# An antibody Fv against a bacterial DUF433 domain-containing protein

The binder covered a surface of helices and adjoining loops on a bacterial DUF433 domain-containing protein. A patch of hydrophobic side chains lay among polar and charged ones there, including an arginine and several glutamates. None of these binders was made or assayed, so all structures and binding effects are predictions.

Target: MIESRTLEGLISKDPQIHNGRPTIAGTGNTVRAIAIMYKQGLTPEEITVELPLSLAQVYAALTYYHLNTDEIEADIRRDSEAELKEKYGRSING

Starting Fv: VH: QVQLVQSGAEVKKPGASVKVSCKAFGYTDTARPIHWVRQAPGQGLEWVGWILLGGGDTNYAQKFQGRVTMTRDTSISTAYMELSRLRSDDTAVYYCARVISNNPSRLIWGQGTMVTVSS VL: DIQMTQSPSSVSASVGDRVTIACRASESINIKLNWYQQRPGKAPQLLIYAASSLASGVPSRFSGSGSGTDFTLTINSLQPEDFATYYCQQAADGTITFGGGTKLEIK

This is the structural model for those sequences.
Amino acid sequence: MIESRTLEGLISKDPQIHNGRPTIAGTGNTVRAIAIMYKQGLTPEEITVELPLSLAQVYAALTYYHLNTDEIEADIRRDSEAELKEKYGRSING
Amino acid sequence: QVQLVQSGAEVKKPGASVKVSCKAFGYTDTARPIHWVRQAPGQGLEWVGWILLGGGDTNYAQKFQGRVTMTRDTSISTAYMELSRLRSDDTAVYYCARVISNNPSRLIWGQGTMVTVSS
Amino acid sequence: DIQMTQSPSSVSASVGDRVTIACRASESINIKLNWYQQRPGKAPQLLIYAASSLASGVPSRFSGSGSGTDFTLTINSLQPEDFATYYCQQAADGTITFGGGTKLEIK
Repeated sequence: MIESRTLEGLISKDPQIHNGRPTIAGTGNTVRAIAIMYKQGLTPEEITVELPLSLAQVYAALTYYHLNTDEIEADIRRDSEAELKEKYGRSING
Repeated sequence: QVQLVQSGAEVKKPGASVKVSCKAFGYTDTARPIHWVRQAPGQGLEWVGWILLGGGDTNYAQKFQGRVTMTRDTSISTAYMELSRLRSDDTAVYYCARVISNNPSRLIWGQGTMVTVSS
Repeated sequence: DIQMTQSPSSVSASVGDRVTIACRASESINIKLNWYQQRPGKAPQLLIYAASSLASGVPSRFSGSGSGTDFTLTINSLQPEDFATYYCQQAADGTITFGGGTKLEIK
């Protein structure tokens, strides 16, 4: 007899993994990385090839992203702002 | 037509760090990761991790957590892998590789960088 | 992690022979399995993807089969350039896992 699998526990937050960023449980693949690939035009099927994952794992990450878009986008923006300050902060003084 | 070209061989002492570069030619898609794989002499292939060039996101094999750092410079289409606290069993050829999903999934490999760790 | 078991670890064969290499996954990976050929001193090169599809430029004497947990690479008329090490690689679990390799040597 095969028991039905649930969606519970497919995404986890562990303070010791990527500073507590949401990840696909049992992997180091962050929801953030999956969302970036998706937003750049990769299909869920293509993502399963690029980061060897199941479709269930990819869809779980994308579901988390769409339920928590502000959280994930704020994280992406923080890193982009830090990178831009590092790149352009010194040139502003010129 | 994608080609990956890696930095030259390195000889290091135990306890040091090494940083290997991987430059992509013909590569314009930053949505796809660069993988790193190593091979000790006479041994099989071992995955180290990947970096996503666009966002800088990474995922490391658990064996390398805490010792590997992957970075990139998108302006020159280059990925980097740095391995710290080197020990003799880190002696290996280190390869970068890219999956090509638009042309049925396959890996395109760099030429490899030999890293030798000896006193 | 999905474990990949390759057999045999080495095989000696003559030009013209048929050689079969097996790869088994610890759990189902559907058809998400690739085969690579690695000649001495060179990077691995893709041979078979998605269990059975030939990569561009690969001779038709190579074939792959299988799904789920059990996979086979077959070389139907061994040529001198085929003496190399062969790796299976799973692409299904959020990591990349290679089999231990099969070294194909000339008899």

Binder residues carry the prefix H: (heavy chain) or L: (light chain), and target residues have none. Numbering is sequential along each chain and follows no antibody scheme.

In the starting model, CDR-H1 lay against Q40, L42, E50 and L51, while CDR-H2 reached from H18 and N29 to R32, A33, M37 and L51. CDR-H3 met V49 and E50, CDR-L1 reached T48, and CDR-L3 gathered around P52. Each variant was built on the template, meaning the best design up to that point, and compared with it.

## 1. H:W50M

H:W50M left the binder's predicted hold on the target looser than the template's. The CDR-H2 tryptophan had rested against L51, and the methionine variant could not be placed reliably. A thin, flexible side chain was probably a poor substitute for a broad, flat one. The template was kept.

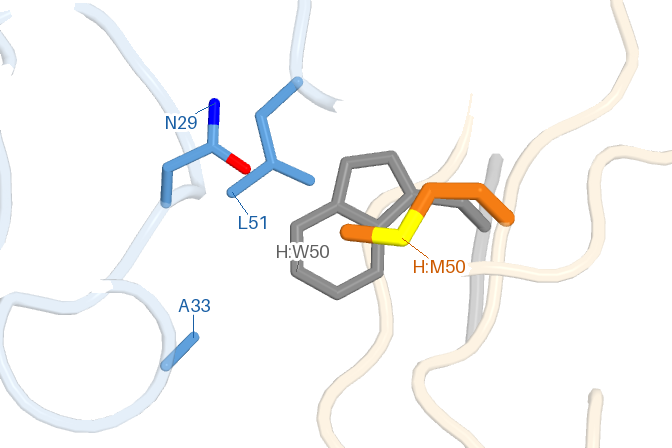
H:W50M is shown with the old side chain in gray, the new one in orange and target residues N29, A33 and L51 in blue. Here and below, any dashes link polar atoms that lie close in one sampled model; the text goes by what most predictions agree on, which may be fewer bonds.

## 2. H:S101G

Predicted binding after H:S101G remained comparable, and the serine was retained. This CDR-H3 residue had only grazed E50, which suggested that its side chain contributed little, although the glycine model was too uncertain to confirm that.

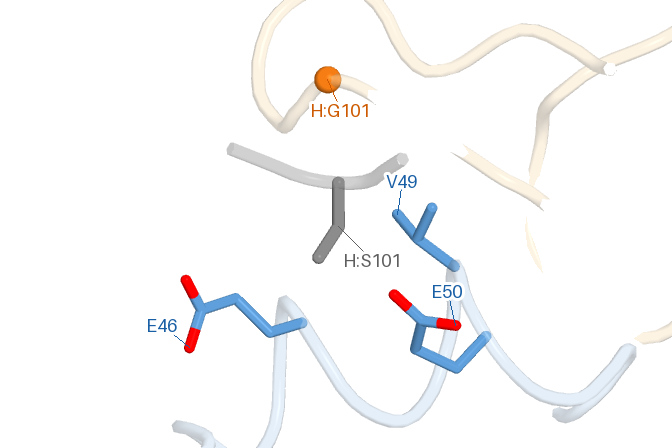
H:S101G is shown with target residues E46, V49 and E50.

## 3. H:P33Q

Judged against the template, H:P33Q conferred diminished predicted binding and was dropped. The CDR-H1 proline had nestled against E50 and L51, whereas glutamine yielded no dependable complex. A longer, polar side chain may have fitted this spot less well than the compact ring, which also restrains the loop.

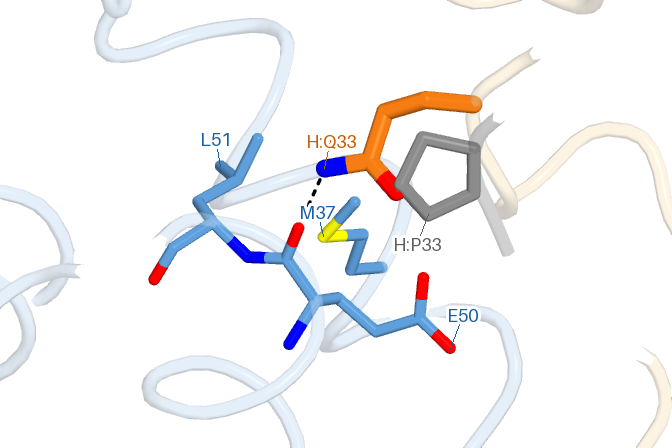
H:P33Q is shown with target residues M37, E50 and L51.

## 4. H:P33Y and L:A91F

Together, H:P33Y and L:A91F left the modelled hold looser, and neither was kept. Aromatic rings replaced the proline beside E50 and L51 and the CDR-L3 alanine beside P52. Crowding was plausible, but the variant's placement was uncertain and the two effects could not be separated.

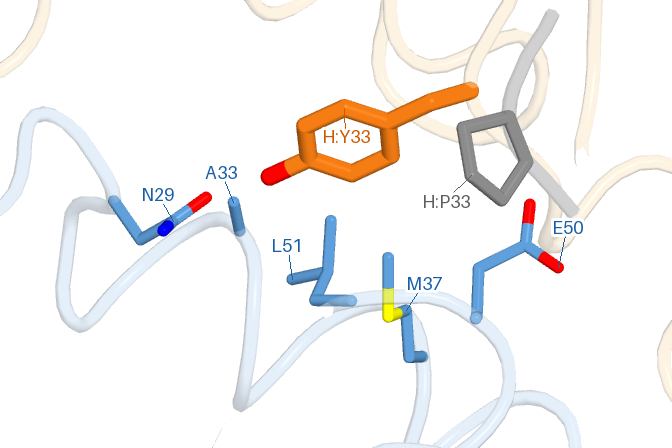
H:P33Y is shown with target residues N29, A33, M37, E50 and L51.

## 5. H:W50R

Computed binding after H:W50R remained comparable, so the tryptophan stayed. Arginine preserved the packing against L51 and added a hydrogen bond to N29. Elsewhere, hydrogen bonds from H:G55 to target R32, H:N59 to N29 and L:D93 to P52 disappeared. With its long stem and flat, polar tip, arginine may have filled the space better than methionine while offsetting those losses.

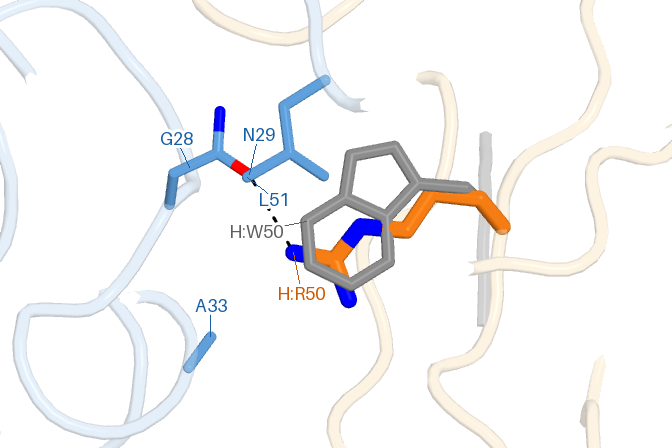
H:W50R is shown with target residues G28, N29, A33 and L51.

## 6. H:R32N

Relative to the template, H:R32N was predicted to diminish binding and was set aside. The CDR-H1 arginine had lain against L42 and E50 and formed a salt bridge with the latter. No trustworthy structure emerged for asparagine, but its shorter, neutral side chain could not have supplied that charge pair.

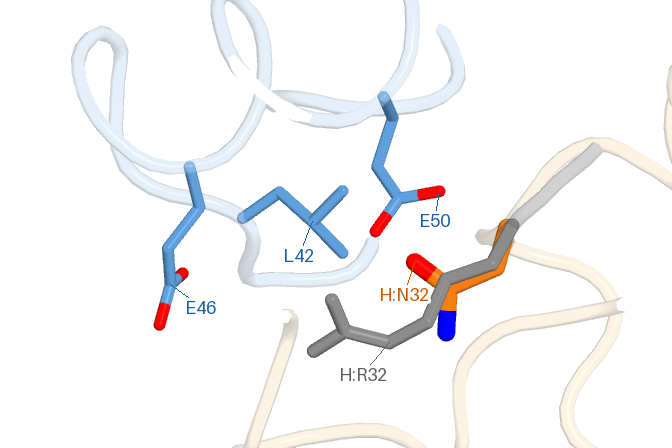
H:R32N is shown with target residues L42, E46 and E50.

## 7. H:G54A

H:G54A left the predicted hold far tighter, and this variant became the template. The CDR-H2 glycine had made no consistent contact, while alanine lightly brushed I36. In addition, H:P33 now packed against M37 and H:D57 against target R32. The light touch alone hardly explained so large a gain, so the methyl group may also have steadied the loop against the target's helix.

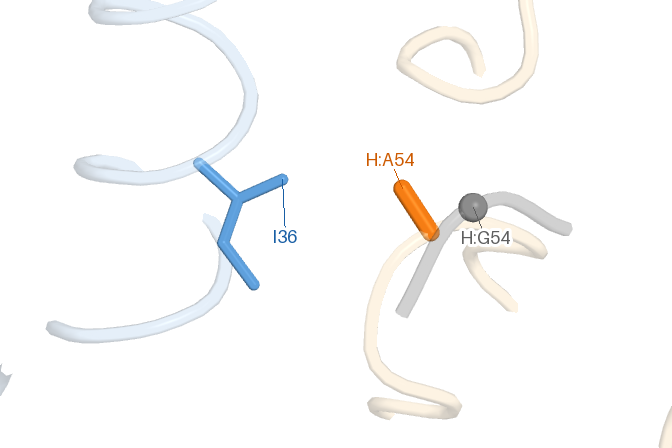
H:G54A is shown with target residue I36.

## 8. H:P33Y

Predicted binding after H:P33Y alone deteriorated sharply, and the proline stayed. In this template it touched M37, E50 and L51, whereas the tyrosine variant had no well-defined position on the target. Taken with the glutamine result, this suggested a snug site with little room for larger residues.

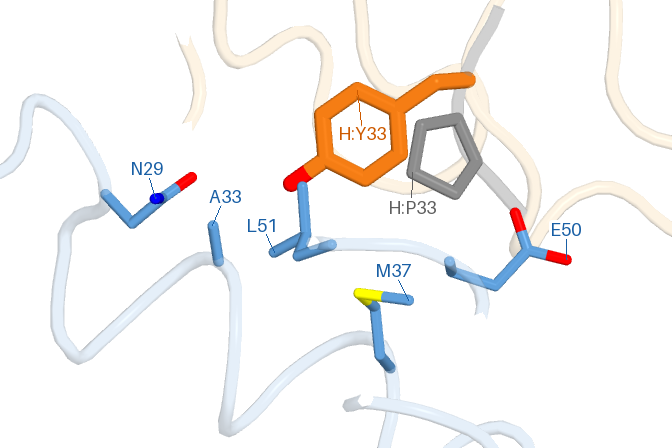
H:P33Y is shown with target residues N29, A33, M37, E50 and L51.

## 9. H:G55A

Judged against the template, H:G55A conferred weaker computed binding and was not kept. The backbone of this CDR-H2 glycine had hydrogen-bonded to target R32, but alanine merely skimmed that arginine and I36. Glycine adopts backbone angles that strain other residues, and the bond may have depended on that freedom.

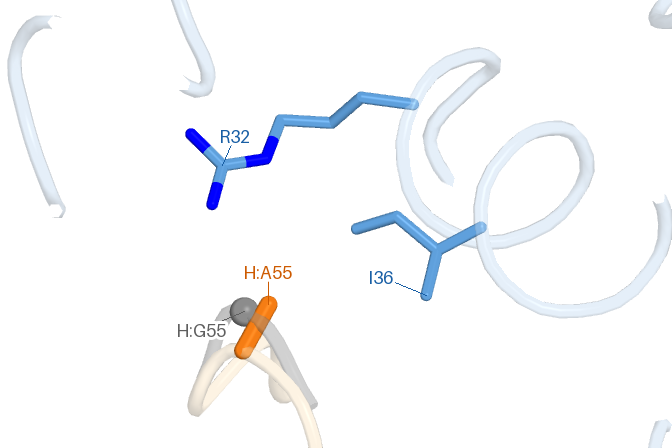
H:G55A is shown with target residues R32 and I36.

## 10. L:D93N

L:D93N left the modelled hold tighter and joined H:G54A in the template. In the preceding template, the CDR-L3 aspartate had made only glancing contact with P52 and L53. Asparagine formed a backbone-to-backbone hydrogen bond with P52 and also bonded to Q57. H:N59 gained a hydrogen bond to the T27 backbone, while H:S101 lost one to E50. Shedding a negative charge and adding a hydrogen-bond donor may both have helped.

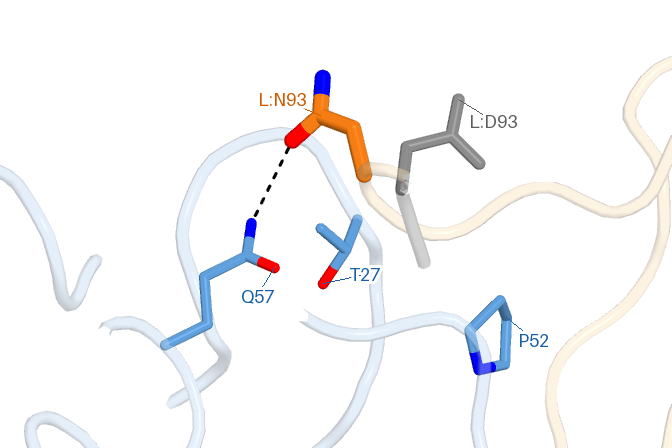
L:D93N is shown with target residues T27, P52 and Q57.

## 11. H:G55N

Computed binding after H:G55N deteriorated greatly, leaving the template unchanged. Asparagine settled against I36, but the backbone hydrogen bond to target R32 was lost, as was the bond from L:N93 to Q57. Both replacements at H:G55 thus gave up the link to the arginine, and contact with I36 apparently could not compensate.

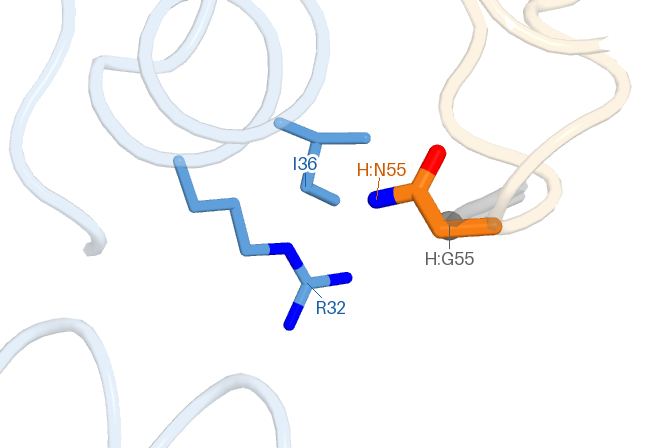
H:G55N is shown with target residues R32 and I36.

## 12. H:L52M

Compared with the template, H:L52M conferred diminished predicted binding and was discarded. In CDR-H2, leucine and methionine alike covered A33, I36 and M37. H:T30 gained a hydrogen bond to Q40 and H:A31 reached M37, while L:N93 lost its bond to Q57. These contacts did not clearly explain the result, though branched leucine may have matched the helix surface more closely.

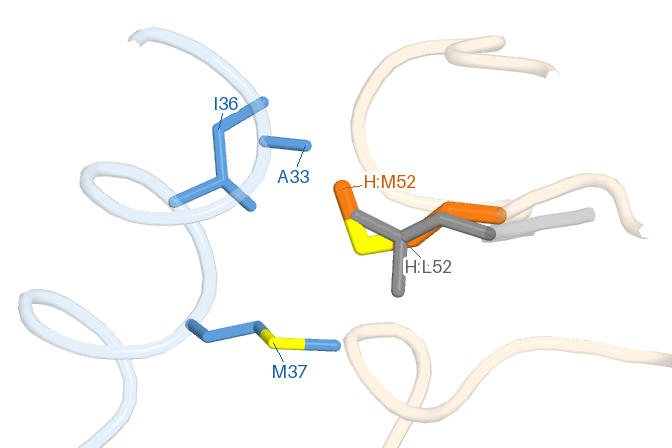
H:L52M is shown with target residues A33, I36 and M37.

## 13. H:T58L and L:G94Y

H:T58L with L:G94Y left the predicted hold far looser, and neither was carried forward. In CDR-H2, a backbone hydrogen bond to H18 gave way to faint contact with H18 and G28. In CDR-L3, tyrosine lay across E50, L51 and P52 but lacked glycine's backbone bond to P52. Contacts of L:K32 with L53, L:N93 with Q57 and L:I96 with P52 also vanished. The ring may have displaced the light chain, but neither replacement was examined alone.

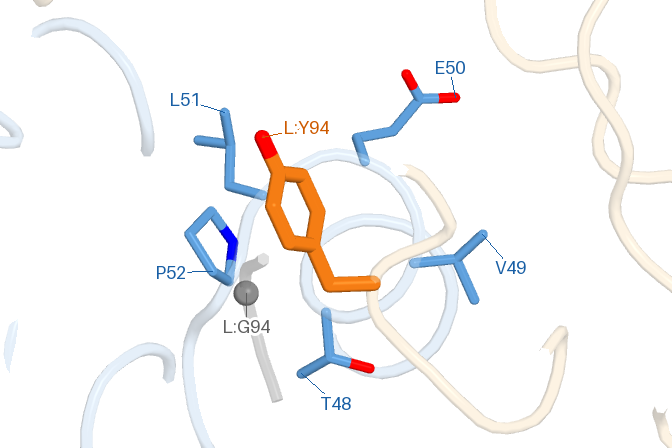
L:G94Y is shown with target residues T48 through P52, with the old binder laid onto the new pose.

## 14. H:A54V and H:P104M

Modelled binding after H:A54V and H:P104M deteriorated markedly, so the template stood. Valine grazed I36, as alanine had, and also Q40. In CDR-H3, proline's packing against V49 dwindled to a light touch with methionine. H:R32 gained a salt bridge to E46, and H:N59 lost its bond to T27. Either valine's extra bulk or the loss of proline's rigidity could have been responsible.

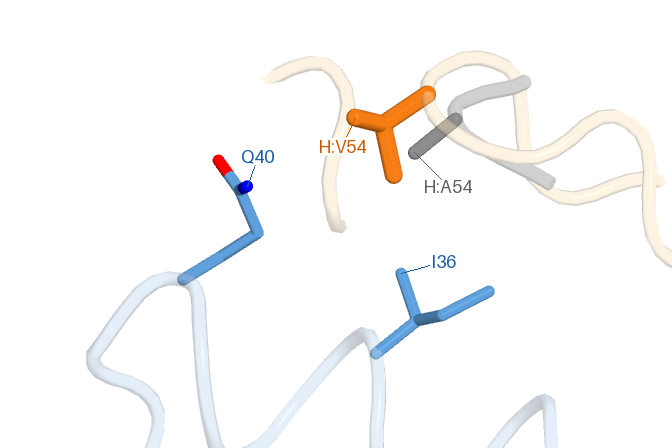
H:A54V is shown with target residues I36 and Q40.

## 15. H:V99R and H:N102S

Judged against the template, H:V99R with H:N102S conferred no appreciable change in predicted binding, and the CDR-H3 pair was not adopted. Arginine kept valine's packing against E50 and added a salt bridge. Serine packed against and hydrogen-bonded to E46, which asparagine had scarcely reached. Losses elsewhere may have cancelled these gains: H:P33 left L51, and H:H35 and H:N59 lost their bonds to the backbones of E50 and T27, respectively.

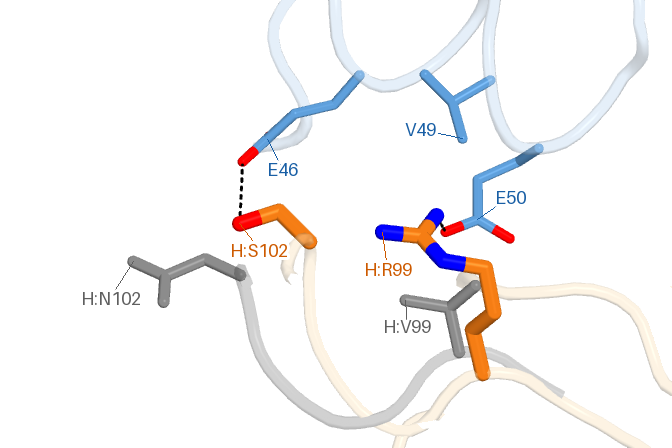
H:V99R and H:N102S are shown with target residues E46, V49 and E50.

## 16. H:N102S and L:T95S

H:N102S with L:T95S left the computed hold tighter, and both entered the template. The CDR-H3 serine again made fuller contact with E46 than asparagine had, while the CDR-L3 serine, like threonine before it, only brushed P52. H:R32 lost its packing against L42, and L:N93 its bond to Q57. A closer fit at E46 was a possible cause, but neither replacement could be credited separately.

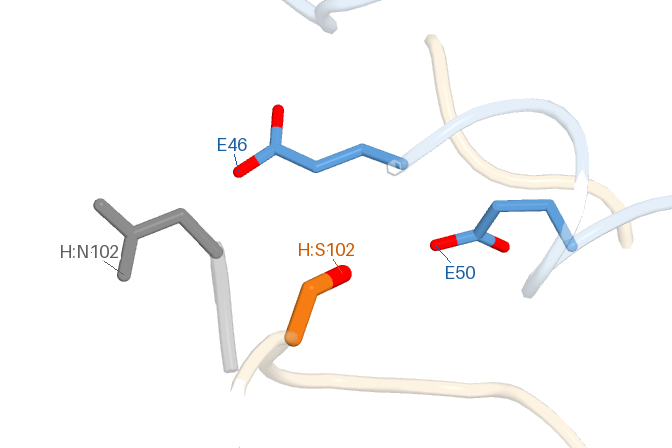
H:N102S is shown with target residues E46 and E50, with the old binder laid onto the new pose.

## 17. H:L52P

Predicted binding after H:L52P deteriorated severely, and the leucine was retained. It had spanned A33, I36 and M37, whereas proline gave no reliable arrangement of the complex. Proline has less reach and no backbone amide hydrogen, so it may have both uncovered the patch and distorted CDR-H2.

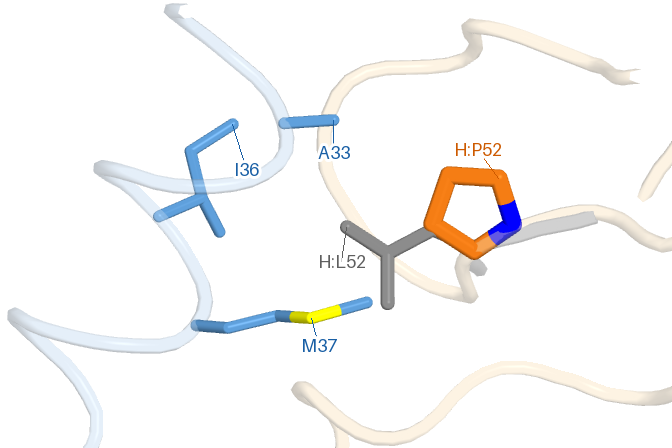
H:L52P is shown with target residues A33, I36 and M37.

## 18. H:S102R and L:G94I

Against the template, H:S102R with L:G94I conferred greatly diminished predicted binding, and both were dropped. The serine had sat against E46, and the glycine had bonded to the P52 backbone. The new model was too uncertain to show whether arginine paired with the glutamate. Added bulk at either site could have disrupted the fit.

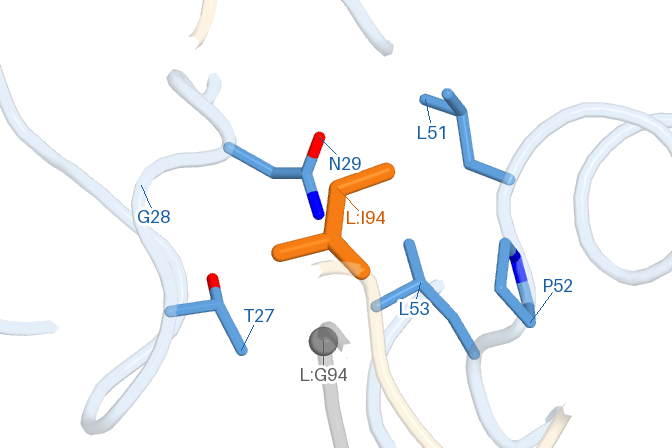
L:G94I is shown with target residues T27 through N29 and L51 through L53.

## The resulting design and what the target wanted

The best design overall was variant 16, which carried H:G54A, H:N102S, L:D93N and L:T95S. It was predicted to bind far better than the starting Fv, and its interface was modelled with confidence.

Final Fv: VH: QVQLVQSGAEVKKPGASVKVSCKAFGYTDTARPIHWVRQAPGQGLEWVGWILLAGGDTNYAQKFQGRVTMTRDTSISTAYMELSRLRSDDTAVYYCARVISSNPSRLIWGQGTMVTVSS VL: DIQMTQSPSSVSASVGDRVTIACRASESINIKLNWYQQRPGKAPQLLIYAASSLASGVPSRFSGSGSGTDFTLTINSLQPEDFATYYCQQAANGSITFGGGTKLEIK

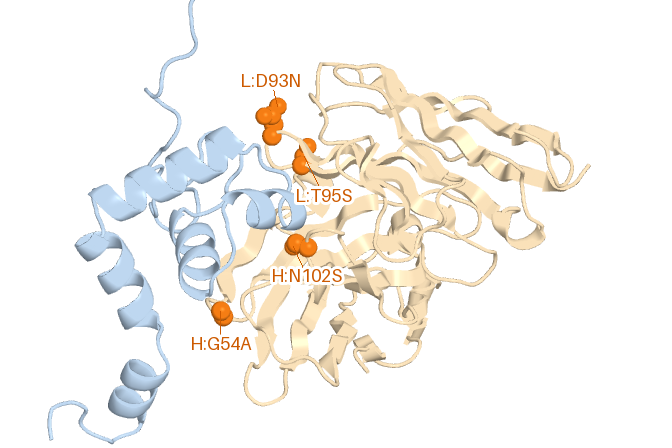
The whole final complex is shown with the target in pale blue, the binder in pale orange and the side chains that differ from the start as orange spheres.

The predictions favored closely fitted nonpolar side chains over A33, I36, M37 and L51: proline at H:33, leucine at H:52 and tryptophan at H:50, where arginine was tolerated. Complementary charges flanked this patch, with H:R32 pairing with E50 and H:D57 with target R32. Hydrogen bonds involving backbone atoms tied H:G55 to target R32, H:T58 to H18, H:H35 to E50, L:K32 to T48 and L53, and L:G94 to P52.

In the loops, the models preferred alanine to glycine at H:54, glycine at H:55, and neutral asparagine to aspartate at L:93. Serines at H:102 and L:95 were favored as a pair.

The predictions argued against enlarging H:P33 or H:G55, swapping H:R32 for a short neutral residue, placing methionine at H:50 or H:52, and placing proline at H:52. Bulky residues at L:94 were also suspect, though they appeared only alongside other replacements. Overall, the predictions favored small changes that preserved the hydrophobic fit and the close approach of the loop backbones to the target.